# A nanobody against the formaldehyde-activating protein GFA

The starting design was a 116-residue nanobody that sat with its CDR1 and CDR3 against a patch of strands and loops on the target, the glutathione-dependent formaldehyde-activating protein (GFA) from Alphaproteobacteria. All structures and outcomes here were computed, and no affinity was measured.

Target: MTEQLTGGCACGAVRYEADGEIEFSFNCHCRKCQQATGTGHSSAFAVATSQVQFHGEIREYKASSDNGAATYSGFCPTCGSPLTSRTERFPDRIYIHAATLDDPSHFSPAFTVFEEAAQPWDPPMKELEAAPR

Starting nanobody: QVQLVESGGGLVQPRGSLRLSCAASGFDDYLVKASWYRQAPGKEREMVSTISSDGGRTNYSDSVKGRFTISRDNAKNTVYLHMNSLKPEDTAVYYCNALFLYESPWGQGTQVTVSS

Predicted structure:
Amino acid sequence: MTEQLTGGCACGAVRYEADGEIEFSFNCHCRKCQQATGTGHSSAFAVATSQVQFHGEIREYKASSDNGAATYSGFCPTCGSPLTSRTERFPDRIYIHAATLDDPSHFSPAFTVFEEAAQPWDPPMKELEAAPR
Amino acid sequence: QVQLVESGGGLVQPRGSLRLSCAASGFDDYLVKASWYRQAPGKEREMVSTISSDGGRTNYSDSVKGRFTISRDNAKNTVYLHMNSLKPEDTAVYYCNALFLYESPWGQGTQVTVSS
């Protein structure tokens, strides 16, 4: 049996449990991820939405896209911790920021996306290949 | 909108070989992994092989291990399935599936027929 993944926001008002395996893990250097996290890149893992249970309120910021479906950046409204990312195009998948894990060692990124948008003070991880576009 | 186009199917004799291709176009997204599936008449679609976006992790169903090889050419946005030692049981429509960050499209399929 796969061990259950758990995590939450900094203040504890939002918690989650995920019963499924991580589908994949990655680092993203795009500007939206930089702004959503307040860092040089996001680190996120994907799980099936049906395999994760959230407790507490997650508030979402909807990012309008000229080119596609809306994306939603979820955060704790009490402490502001970024928690999730999802897109209406892919409702069966949810991305969770790796820093919310109770045990962050479960996170092992396999690739980088948008490395061309990386800031000079936060270069992409050398051991990772850029995902093909 | 993303388009996946399979090619390379056909009629082949037992113990023959074929190379299937899956070419991706029209996307502004990142490939996470690519997969080949097949569906024989009267059977459910089954996984044949997968390859990760970096090409370093491959998986094969037990029925094709040692005979089929999945590979990719990132410059051409193309995934290949090299099929060797083909058997009549390999007769099926072969489908390409790509898992991107924002969608997971399927190709139209290509027919592989191994004469009995």

Numbering is sequential along each chain and follows no antibody scheme. In CDR1, Y30 lay against the target's V113 and F114 and hydrogen-bonded to the F114 backbone, while V32 met the target's F24 and F111. In CDR3, L101 nestled among the target's F24, F26, Y95 and V113, with a backbone hydrogen bond to Y95. Around it, L99 touched the target's F24 and F90, Y102 its T87, E103 its R89, and S104 its F90.

Each trial was compared with the baseline, the best design up to that point.

## CDR3 and the neighbouring loops

Trial 1 combined D29E in CDR1 with E103A and S104D in CDR3, and it ranked worse. D29 had no steady partner, whereas E103 and S104 had rested on the target's R89 and F90. The variant could not be placed with confidence. An aspartate may be uncomfortable against a phenylalanine ring, but no swap could be blamed individually.

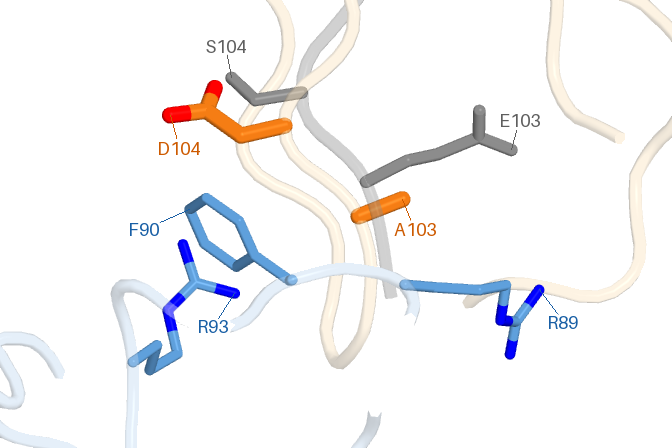
S104D and E103A near the target's R89, F90 and R93, with old side chains gray, new ones orange and target residues blue. Here and below, any dashes link polar atoms that lie close in one sampled model; the description keeps to bonds found in a majority of the models.

With L31M, L101V and S104N in trial 2, predicted affinity was about the same. The shorter V101 kept the backbone bond to the target's Y95 and the contact with F26, but exchanged its other partners for F111. N104 still met the target's F90, and M31, like the leucine, had no steady contact. The nanobody shifted: Y30 left the target's V113 and F114 for F111, and Y102 reached F114. The new packing may have offset what was lost.

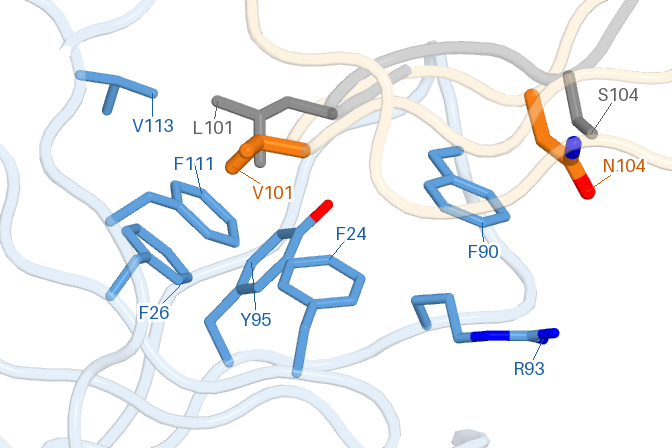
L101V and S104N among target residues including F24, F26, F90, Y95 and F111.

Trial 3, S53A in CDR2, ranked about level with the baseline. The serine had only grazed the target's P132, so losing its hydroxyl plausibly cost little. The variant's pose was uncertain, however, leaving the alanine's contacts unknown.

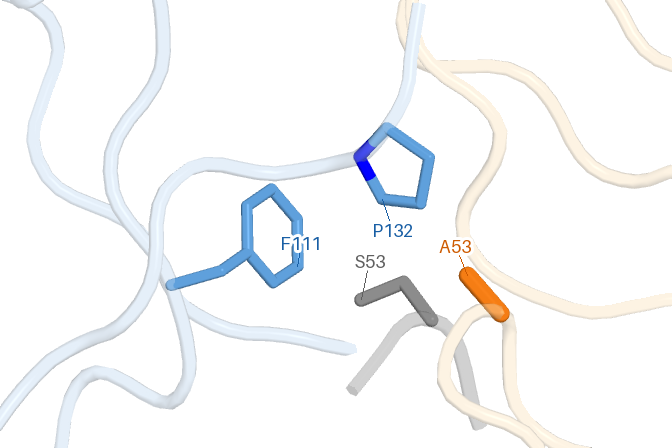
S53A beside the target's F111 and P132.

F100L in trial 4 left predicted binding essentially unchanged. The phenylalanine in CDR3 had brushed the target's F90, and the leucine brushed F90 and Y95. Neither side chain was well engaged, which probably explains why the ring was dispensable.

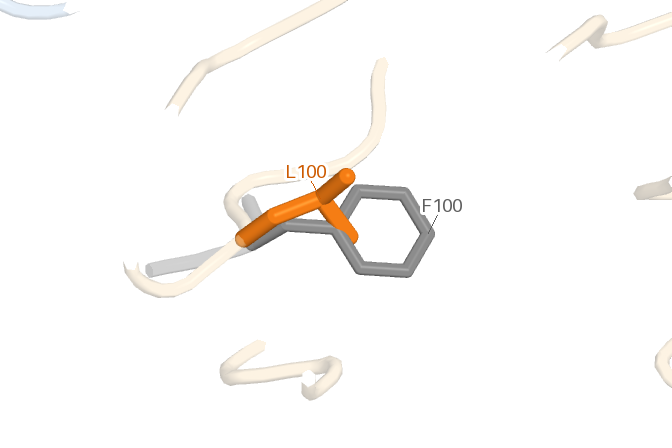
F100L, with no target residue close enough to be drawn.

## CDR1 and the flanks of the site

Trial 5 brought together D28T, Y30R, L31F and D54N, and predicted affinity decreased. Of the replaced residues, only Y30 had steady contacts, with the target's V113 and F114. Putting a flexible, charged arginine on that hydrophobic surface is a reasonable suspect, although the swaps were not separated and no reliable pose emerged.

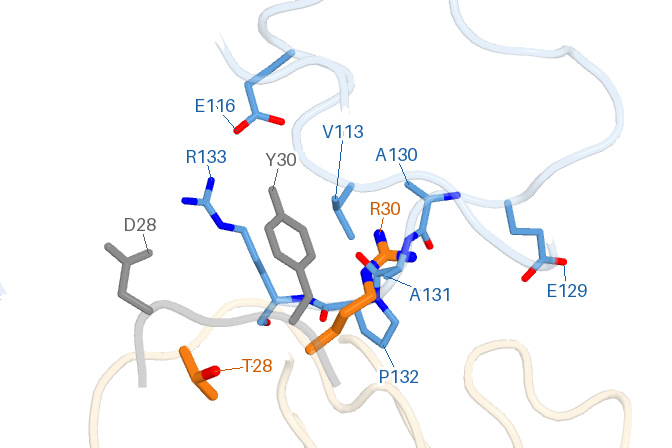
Y30R and D28T, laid onto the earlier design's pose, near target residues including V113, E116 and R133.

The variant in trial 6, carrying D29Y, Y30L, D54E and L101S, was expected to be a weaker binder. D29 and D54 had no steady partners, but Y30 and L101 were central to the interface. Leucine lacks the tyrosine's ring and hydroxyl, and serine offers little to the target's F24, F26 and Y95. Either loss could have mattered, and the model did not settle on a pose.

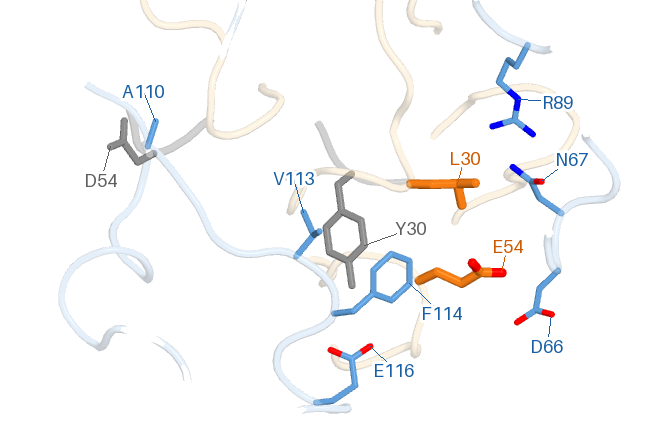
Y30L and D54E, with target residues including A110, V113, F114 and E116.

S104F, alone in trial 7, ranked worse. The serine at the end of CDR3 had sat against the target's F90, and one might expect a second ring to pack well there. Instead the placement became uncertain, perhaps because a rigid, bulky side chain did not fit.

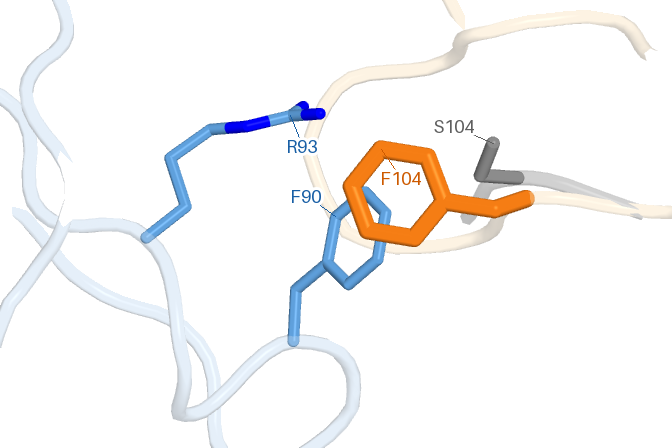
S104F, laid onto the earlier design's pose, beside the target's F90 and R93.

In trial 8, Y30Q weakened predicted binding. The tyrosine had covered the target's V113 and F114 and bonded to the F114 backbone, while the glutamine variant had no dependable pose. Glutamine can form hydrogen bonds but has no broad, flat face, so this single swap suggested that polarity alone could not replace the tyrosine.

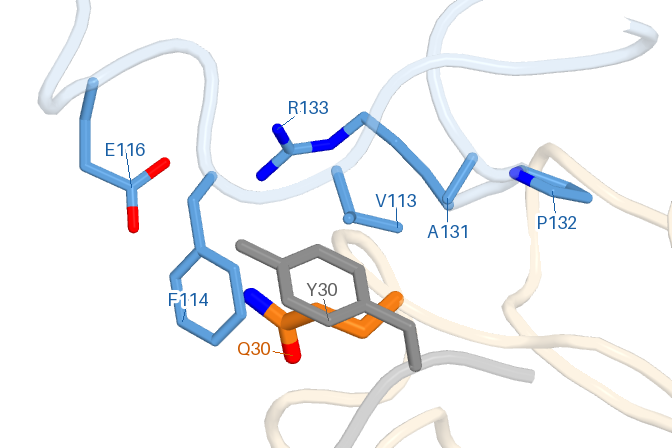
Y30Q near target residues including V113, F114 and R133.

## CDR2 and the target's C-terminal loop

Trial 9 introduced D54V, L99V and Y102V, and predicted affinity increased greatly. D54 in CDR2 had made no steady contact, but V54 packed against the target's F111, E129 and A131. A small hydrophobic side chain plausibly suited that spot, since aspartate is costly to bury and would be repelled by E129.

In CDR3, V99 kept the leucine's contacts with the target's F24 and F90. V102 stayed on the target's T87 and added a backbone hydrogen bond to it, while L101 lost touch with F24. The new CDR2 contact is an attractive explanation, but the gain belonged to the swaps as a set, and all three entered the baseline.

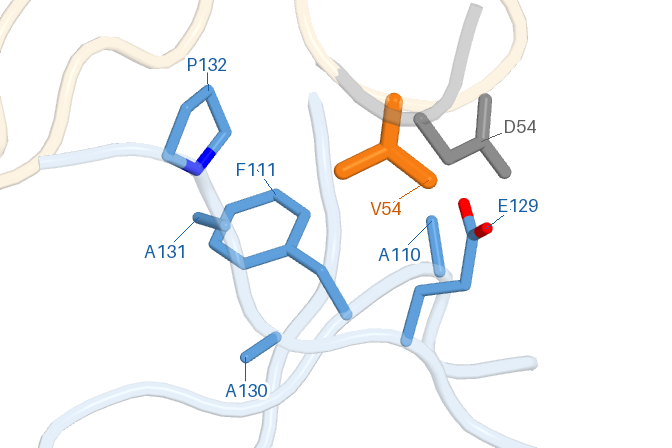
D54V among target residues including F111, E129 and A131.

For D28Y, Y30W, V102Y and E103V in trial 10, predicted binding was far weaker. In the new baseline, D28 and E103 formed salt bridges with the target's R133 and R89, respectively, and V102 held T87. Y30 reached the target's A131 and R133 as well as V113 and F114. The swaps removed both acidic groups and enlarged the ring at position 30, possibly crowding it. With no trustworthy pose, the cause stayed unresolved.

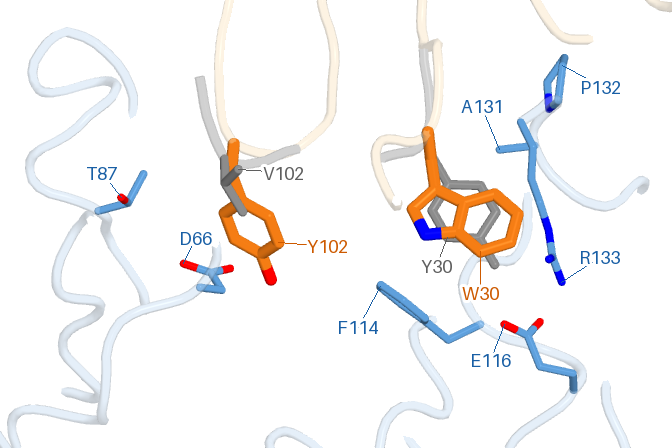
Y30W and V102Y, with target residues including T87, F114, A131 and R133.

Trial 11, with F27Y, D29F, Y30W and V54D, ranked far worse. F27 had only skimmed the target's R133, and D29 its P132 and R133. The other swaps replaced the well-packed Y30 and returned a negative charge to the spot beside the target's F111 and E129. Those two seem the likelier causes, though the variant could not be positioned reliably.

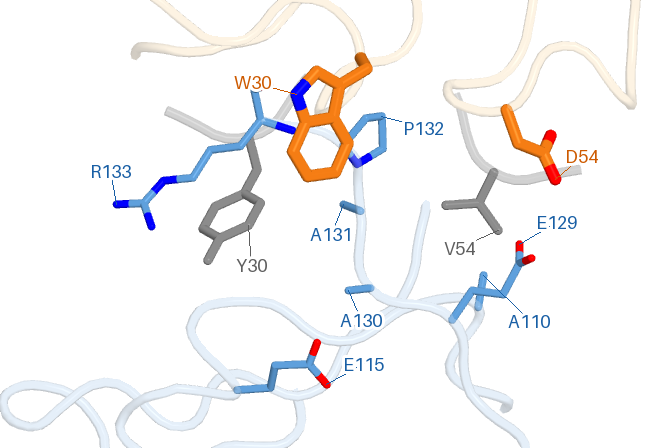
Y30W and V54D, laid onto the earlier design's pose, near target residues including E129, A131 and R133.

## The CDR3 backbone and the surrounding side chains

Predicted affinity increased with E103G in trial 12. The glutamate's packing and salt bridge with the target's R89 disappeared, and the glycine only lightly touched F90 and R93. Elsewhere in CDR3, L101 regained the target's F24 and made a backbone hydrogen bond to R93, to which S104 also bonded. In exchange, V99 and S104 left the target's F90, and V102 lost its bond to T87.

Glycine permits backbone angles that other residues disfavor, so it may have let the loop settle along R93, an arrangement apparently worth more than the salt bridge. G103 was carried forward.

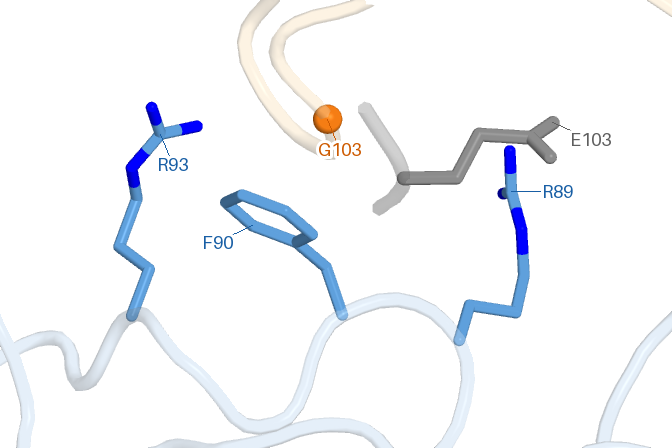
E103G beside the target's R89, F90 and R93.

Trial 13 made the swap Y30V, which was expected to give a weaker binder. Valine still touched the target's V113 and R133, but gave up packing on F114 and A131 and the hydrogen bonds to F114 and R133. L31 also lost its backbone bond to the target's P132, and L101 lost V113. The tyrosine thus appeared to support its neighbours' contacts as well as making its own.

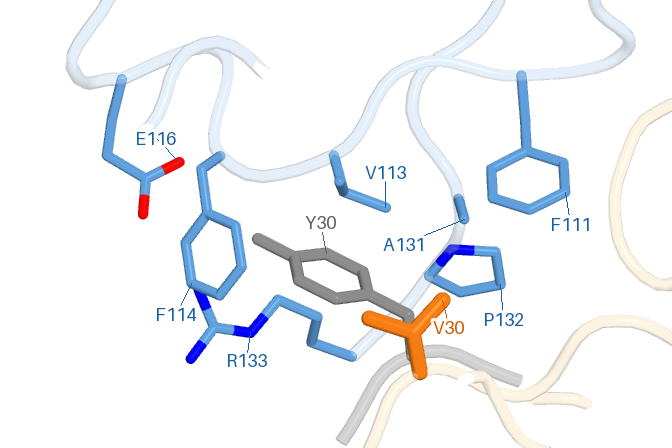
Y30V among target residues including V113, F114, A131, P132 and R133.

S52W in trial 14 made no appreciable difference to the ranking. Neither serine nor tryptophan at this CDR2 position had a steady contact with the target, so the added hydrophobic surface seemed to go unused.

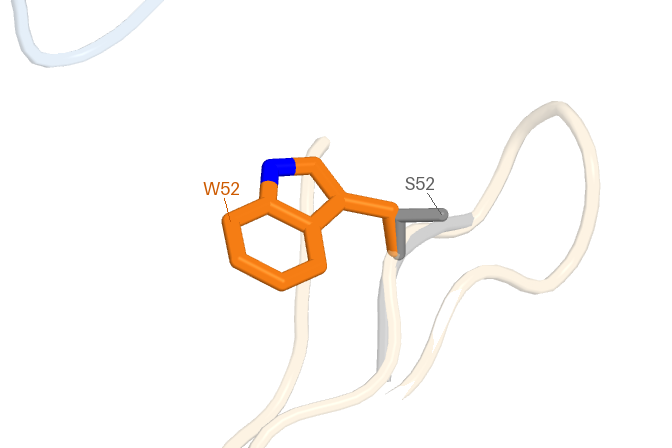
S52W, with no target residue near enough to be shown.

Trial 15 combined A34M, S53A, R57K and F100L, and predicted binding was stronger. Positions 34 and 57 had no steady target contact before or after. A53 rested on the target's P132 as the serine had, and L100 kept the phenylalanine's backbone bond to R93. V102 lost the target's T87, and S104 its bond to R93.

These contacts do not explain the gain. S53A and F100L had each been neutral alone, though on an earlier baseline, so no single swap could be credited. All four were kept.

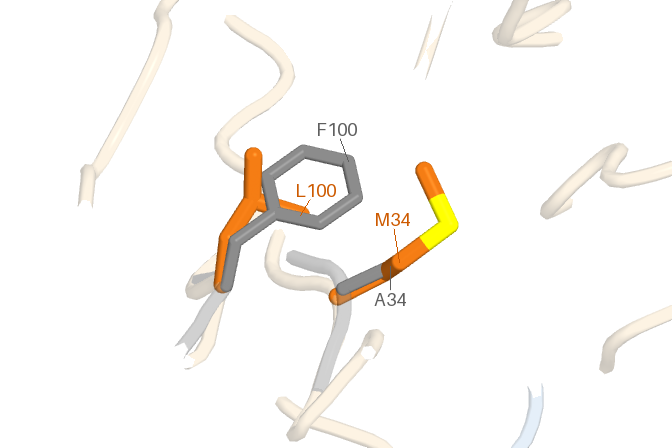
F100L and A34M, with no target residue within drawing range.

Trial 16, S104R, ranked about the same as the baseline. The serine was back against the target's F90, and the arginine kept that contact while forming a salt bridge with E23. It also brought its positive charge close to the target's R93, so attraction and repulsion may have cancelled. The baseline retained serine.

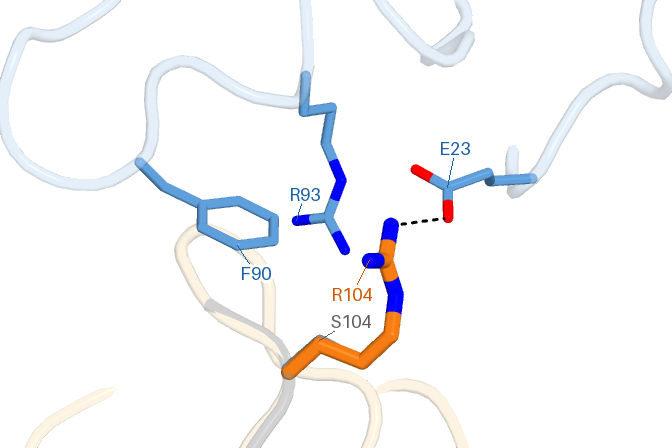
S104R with the target's E23, F90 and R93.

With V102Y in trial 17, predicted affinity held about steady. Valine had touched the target's R89, whereas tyrosine spread across T87, R89 and Y95, and the nanobody's D28 gained a salt bridge to R89. Why the extra contacts brought no benefit was unclear, and valine stayed.

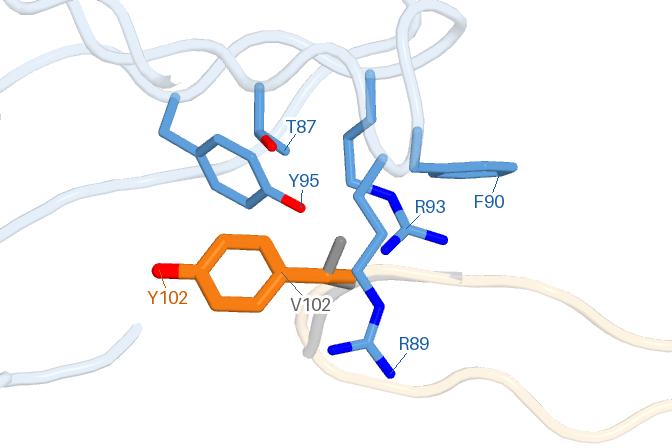
V102Y near target residues including T87, R89 and Y95.

## What this target wants from a binder

The best design came from trial 15. It carried A34M, S53A, D54V, R57K, L99V, F100L, Y102V and E103G, had a confidently predicted interface, and ranked far better than the start.

Final nanobody: QVQLVESGGGLVQPRGSLRLSCAASGFDDYLVKMSWYRQAPGKEREMVSTISAVGGKTNYSDSVKGRFTISRDNAKNTVYLHMNSLKPEDTAVYYCNAVLLVGSPWGQGTQVTVSS

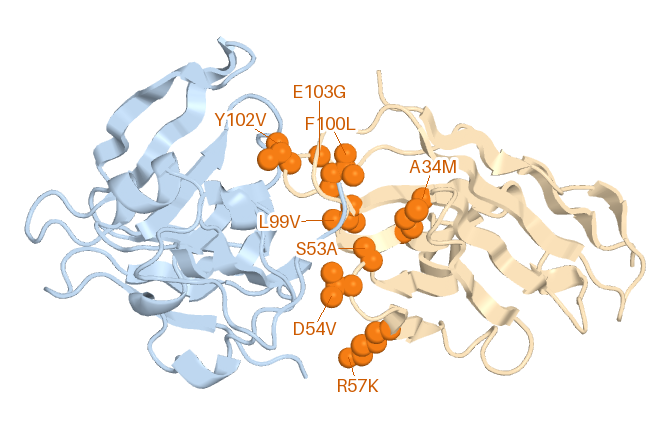
The final complex, with the target pale blue, the nanobody pale orange and side chains that differ from the start as orange spheres.

The predictions favor tyrosine at position 30, packed on the target's V113, F114, A131 and R133 and bonded to the F114 backbone. Glutamine and valine each ranked worse there, as did every combination that replaced it.

They also favor aliphatic side chains on the target's aromatic patch: V32 on F24 and F111, V99 on F24, and L101 on F24, F26 and V113. In CDR2, the preferred design put a small hydrophobic residue, V54, against the target's F111, E129 and A131, although that swap was never tested alone.

Backbone hydrogen bonds carried much of the rest, joining L31 to the target's P132, L100 and G103 to R93, and L101 to R93 and Y95. Glycine was preferred to glutamate at position 103. Position 102 accepted valine or tyrosine, and position 104 tolerated serine or arginine.

The predictions argue against replacing Y30 or putting phenylalanine at position 104 and, less directly, against an acid at 54 or a serine at 101. Extra bulk at position 52, or an added salt bridge with a like charge nearby, brought no predicted gain.